Designing a minibinder against UVI-1h

A lone phenylalanine supplied the only aromatic ring at this mostly helical site on the fungal protein UVI-1h. The rest of the site mixed aliphatic, polar and charged side chains.

Target sequence: MRFSLLKSVVAALAVCSQTALGQITPAQVVDNIEALTTKSQALQAPAQSISIINGPLIVVGLGPFPVRKRVLASSASCRTDMILQTLITGFTDIVSTATVAISQMQGMAGVPAGPPSDAIFDAFREFVRVHQVLLNILIGKAGLFNTVPIIGQPVAAVLRSIEKVVDTAAFMLIDAVESRAEDLQSQAESLKGTITVAIGSYDGLSV

Starting binder, 71 residues: GETKELIDEFKKLKKELKKNPSAEVIEAIAETNEAALKIIADNDDEDNKKLMKAKDDMLDFMKDFFKKKKQ

All structures and binding effects described here were predicted by computation, not measured. The binder met the target mainly through helices 2 and 3, the latter reaching that ring, Phe171. Each trial made one or more swaps in the template, meaning the best design so far, and swaps were kept only if the variant improved on it.

Trial 1. The E27D variant's affinity was estimated to be far lower than the template's. Glu27, on binder helix 2, had only grazed target Ser103, yet with the shorter aspartate the binder could not be placed reliably. So faint a contact did not explain the loss.

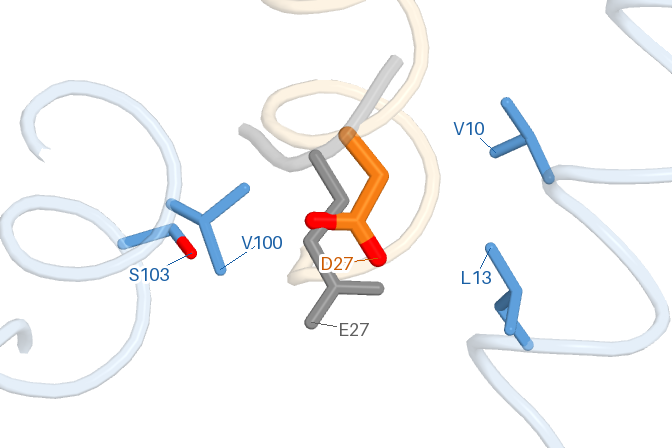
E27D near target Val10, Leu13, Val100 and Ser103, with the old side chain gray, the new one orange and target residues blue. Each close-up shows one of several predicted models, with close polar atoms joined by dashes; only those that persist from model to model count as bonds in the text.

Trial 2. With E2L installed, the design was predicted to be a far inferior binder. Glu2, on binder helix 1, had no lasting target contact, and the leucine variant found no convincing position. The contacts offered no reason why.

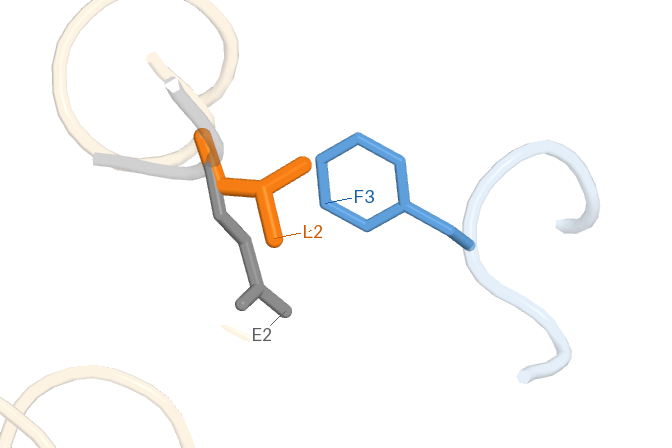
E2L laid onto the template's pose, with target Phe3.

Trial 3. Judged against the template, the K63R variant's modelled hold was far firmer. On binder helix 3, Lys63 had formed a salt bridge with target Asp167. Arg63 bridged both Glu163 and Asp167 and lay against target Lys164 and Thr168, while binder Lys67 gained its own bridge to Asp167. Arginine's broad guanidinium group probably suited the paired acids well enough to outweigh the nearby positive charges of target Lys164 and Lys192. This variant became the template.

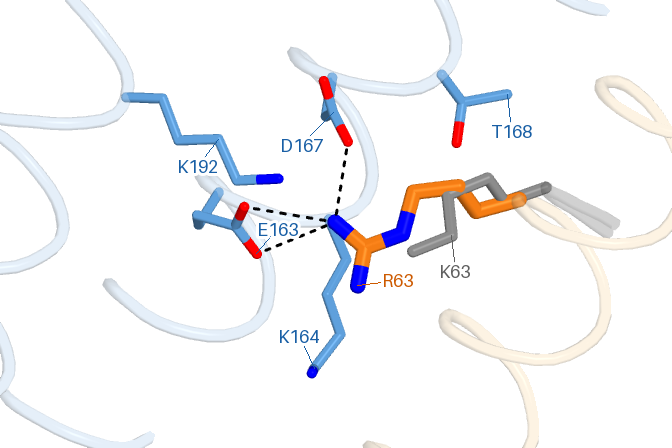
K63R with target Glu163, Lys164, Asp167, Thr168 and Lys192.

Trial 4. The affinity of A23E/E27D/R63V/K67L was estimated to be far below the template's, and no dependable complex emerged. Binder Ala23 and Glu27 had only skimmed the target, but Arg63 and Lys67 had both paired with target Asp167. Valine and leucine could not supply those salt bridges, although E27D had already been damaging alone, so the blame could not be assigned.

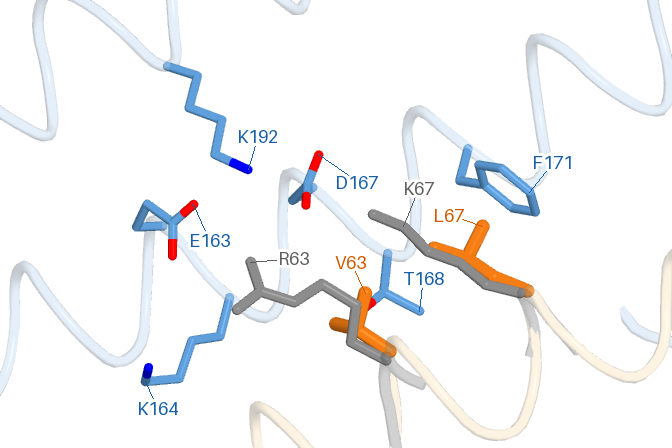
R63V/K67L laid onto the template's pose, with target Glu163, Asp167, Phe171 and their neighbours.

Trial 5. Carrying I26V/I40R/R63Y/F66Q, the binder was expected to be far inferior, and its placement became uncertain. On helix 2, Ile26 had touched target Thr99, Ser103 and Gln106, and Ile40 had covered Pro154. On helix 3, Phe66 had nestled among target Ile102, Gln106, Thr168 and Met172. Disturbed nonpolar packing and the loss of Arg63's salt bridges were both plausible causes.

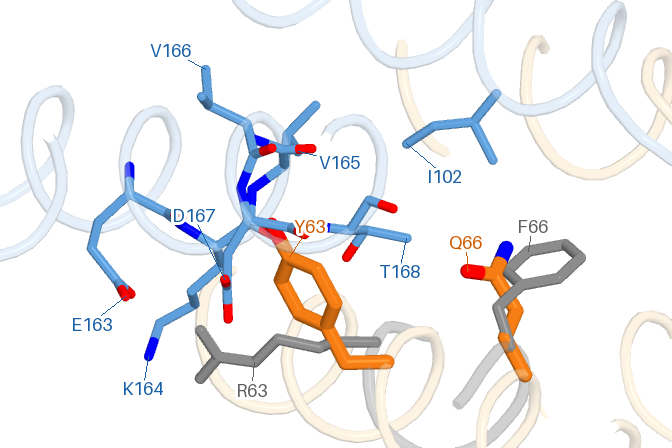
R63Y/F66Q laid onto the template's pose, with target Ile102 and Glu163 through Thr168.

Trial 6. The M52E variant's computed hold was far looser than the template's, with no trustworthy binding position. Met52, on binder helix 3, had brushed target Gln153 and Arg160. Despite that neighbouring arginine, glutamate may have been too costly to strip of water here.

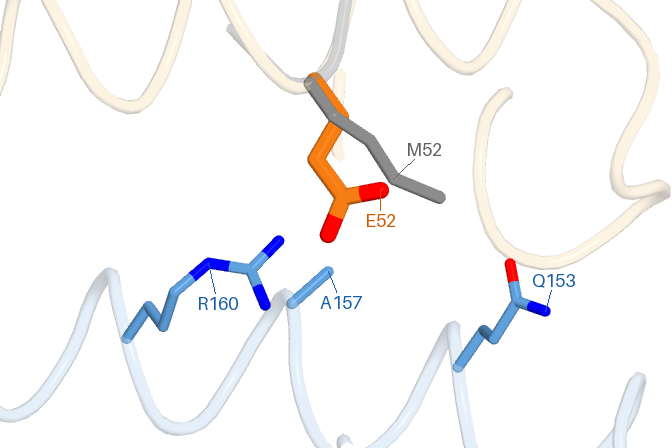
M52E laid onto the template's pose, with target Gln153, Ala157 and Arg160.

Trial 7. The E34A variant's affinity was estimated to be lower than the template's. Glu34, on binder helix 2, had rested against target Thr92, whereas alanine scarcely reached Thr92 and Ser96. Glutamate's length probably mattered, since even a charged side chain can pack through its methylene groups.

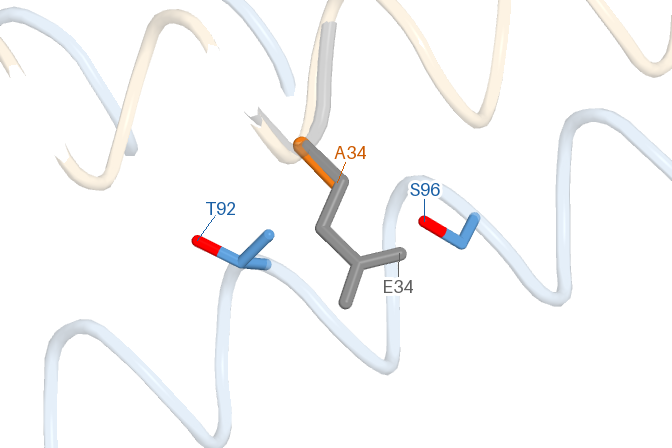
E34A with target Thr92 and Ser96, the old binder laid onto the new pose.

Trial 8. With L59I installed, the binder was predicted to be far inferior. Leu59, on binder helix 3, had fitted among target Ser161, Lys164 and Val165, but the isoleucine variant could not be positioned with confidence. The two residues being isomers, the likely problem was shape: isoleucine branches closer to the backbone.

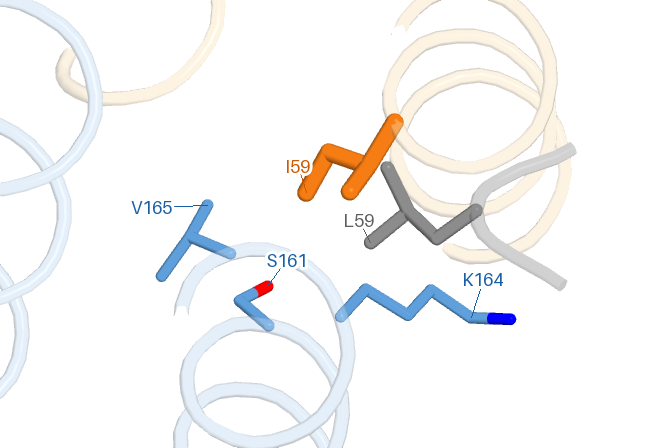
L59I with target Ser161, Lys164 and Val165.

Trial 9. Against the template, the L37I variant's modelled grip was far looser. From binder helix 2, Leu37 had spanned target Thr92, Ala157 and Val158. Isoleucine retained only Val158, and the binder shifted. Leucine's forked tip seemed better shaped to reach both sides of this patch.

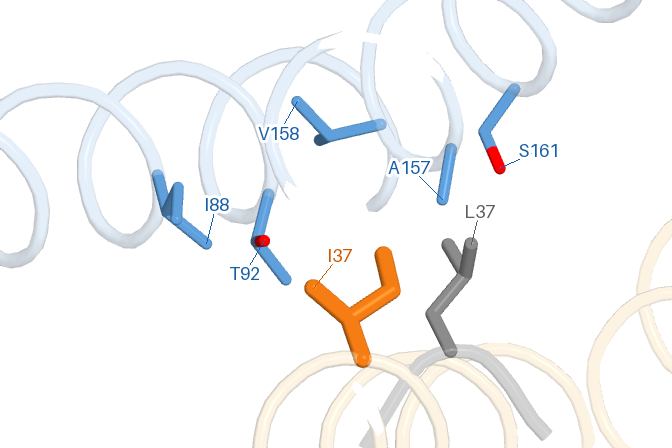
L37I with target Ile88, Thr92, Ala157, Val158 and Ser161.

Trial 10. The K69I variant's estimated affinity fell far below the template's. Lys69, late in binder helix 3, had made only glancing contact with target Gln106, and the variant had no reliable placement. The contacts left this result unexplained.

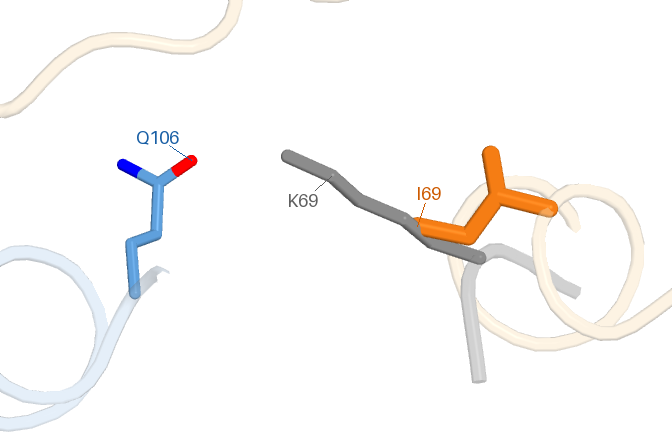
K69I laid onto the template's pose, with target Gln106.

Trial 11. With A23K in place, the design was computed to be a much poorer binder. Ala23, on binder helix 2, had lightly touched target Ser103 and Gln106, while lysine leaned on target Leu21. Elsewhere, binder Asn33 lost its hydrogen bond to Ser161, binder Asp56 its packing against Arg160, and binder Arg63 its bridge to Glu163. Accommodating the longer side chain apparently disturbed distant contacts.

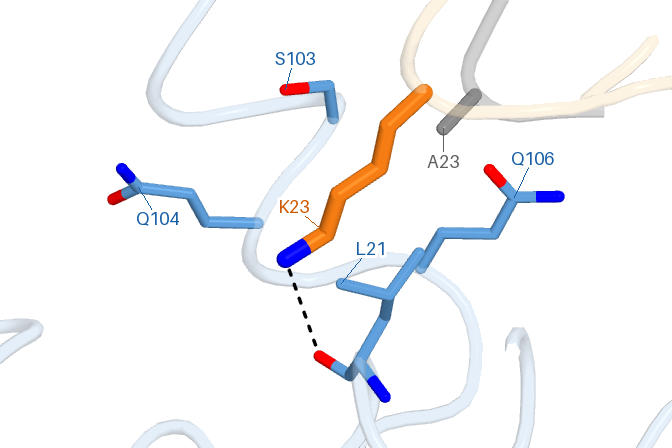
A23K with target Leu21, Ser103, Gln104 and Gln106.

Trial 12. The A30H variant's predicted hold was far looser than the template's. Ala30, on binder helix 2, had sat against target Thr99. Histidine kept that contact and added packing and a hydrogen bond with target Ser96, but binder Lys67 lost its bridge to Asp167. The ring may have been too bulky for this close approach, despite its new contacts.

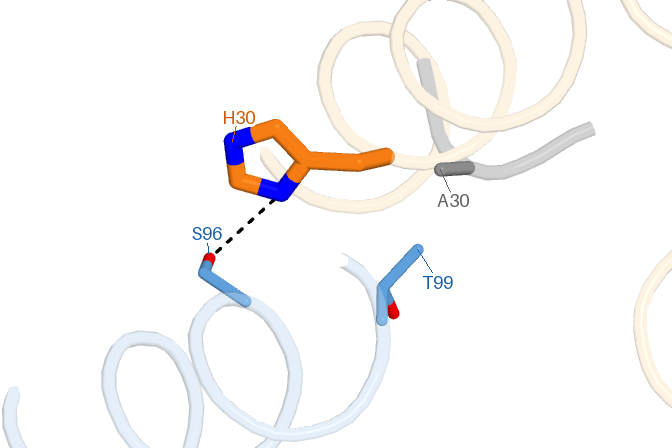
A30H with target Ser96 and Thr99.

Trial 13. The affinity of D45W was estimated to be lower than the template's. Asp45, in a binder loop, had no persistent partner on the target, while tryptophan reached target Ile151, Gln153 and Ser206. The added packing did not account for the decline; perhaps aspartate better suited the loop itself.

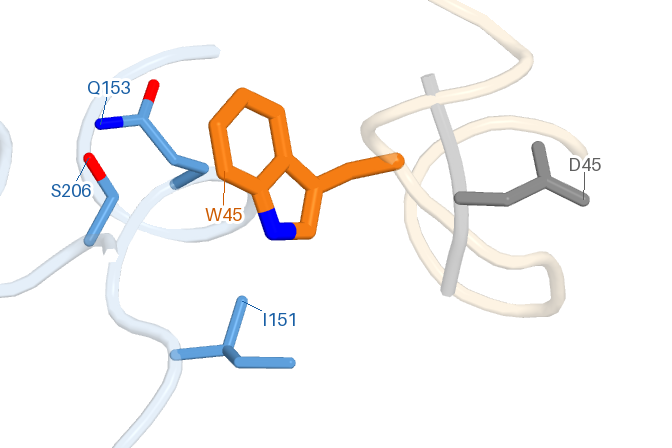
D45W with target Ile151, Gln153 and Ser206, the old binder laid onto the new pose.

Trial 14. With P21K/E34M/R63V/K70D installed, the binder was predicted to be inferior, and it docked differently. The backbone hydrogen bond from loop residue Pro21 to target Gln106 vanished. Binder position 34 moved from target Thr92 to Asn136 and Ile137, and position 63 traded its salt bridges for contact with Gly193. Position 70 left target Phe171 and Asp175, ending near the like-charged Asp203. No single swap could be blamed for the rearrangement.

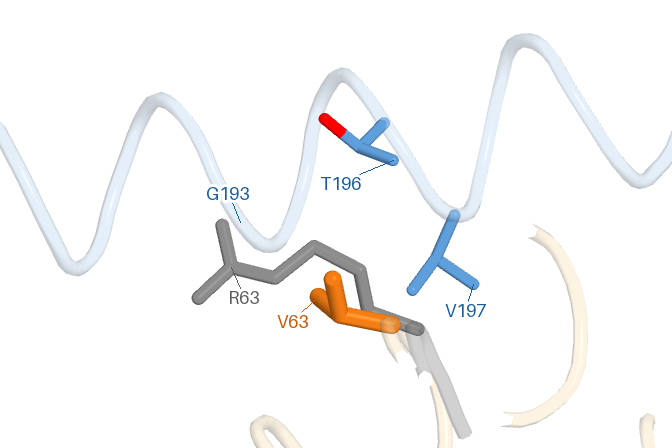
R63V with target Gly193, Thr196 and Val197, the old binder laid onto the new pose.

Trial 15. Judged against the template, N33R/D42T/M52Y/K70H had a far looser computed hold and no dependable placement. Binder Asn33 had hydrogen-bonded to target Ser161, and binder Lys70 had lain against Phe171 and Asp175. Binder Met52 had made little contact and Asp42 none that lasted. Crowding by arginine near Ser161 was one possible cause, but it was not tested alone.

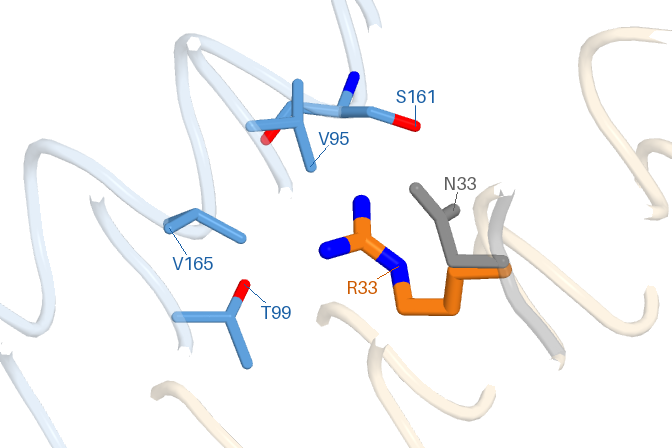
N33R laid onto the template's pose, with target Val95, Thr99, Ser161 and Val165.

Trial 16. The L37Q variant's affinity was estimated to be far lower than the template's. Binder Leu37's contacts with target Thr92, Ala157 and Val158 gave way to an uncertain complex. A polar amide probably suited this largely nonpolar patch poorly. Together with L37I, this suggested that both shape and hydrophobicity mattered.

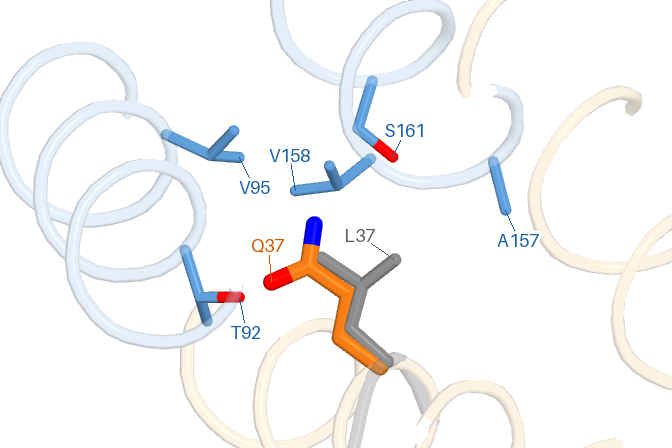
L37Q laid onto the template's pose, with target Thr92, Val95, Ala157, Val158 and Ser161.

Trial 17. With K38M/D42L/N43Y/K67R installed, the design was predicted to be a superior binder, and the swaps were kept. Binder Lys38, Asp42 and Asn43 had lacked stable target contacts. Now, on helix 2, Leu42 rested against target Gln85 and Met38 grazed Thr89, while loop residue Tyr43 still had no steady partner. Binder Arg67 stayed against Phe171 but lacked lysine's bridge to Asp167. Extra nonpolar contact at the end of helix 2 may have helped, though no swap was isolated.

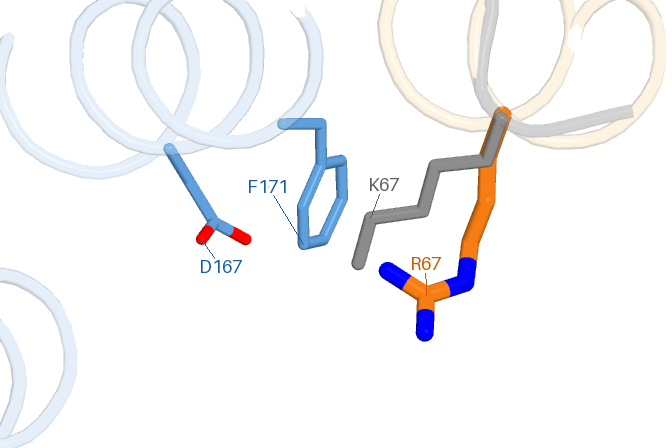
K67R with target Asp167 and Phe171.

The best design overall carried K38M/D42L/N43Y/K63R/K67R. It had a confidently modelled interface and was predicted to bind far better than the start.

Final sequence: GETKELIDEFKKLKKELKKNPSAEVIEAIAETNEAALMIIALYDDEDNKKLMKAKDDMLDFMRDFFRKKKQ

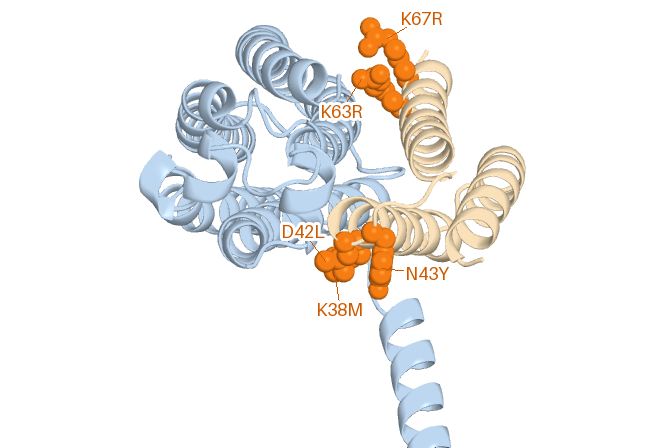
The final complex, with the target pale blue, the binder pale orange and side chains changed from the start as orange spheres.

For this target, the predictions most clearly favored arginine at binder position 63, facing target Glu163 and Asp167. They also favored leucine at binder positions 37 and 59, small residues at 23 and 30, glutamate over alanine at 34, and methionine over glutamate at 52. Nonpolar side chains at 38 and 42 were favored only as part of a group.

The final model also retained binder Ile26, Ile40 and Phe66 for packing, and binder Asn33 and Lys55 for hydrogen bonds to target Ser161. Binder Asp56, Asp60 and Lys70 complemented the charges of target Arg160, Lys164 and Asp175, respectively. None of these was tested alone. The predictions argued against isoleucine at 37 or 59, a polar amide at 37, and bulk at 23, 30 or 45 even when it added contacts. They also favored keeping binder Glu2, Glu27 and Lys69, where having little or no target contact did not make a swap safe.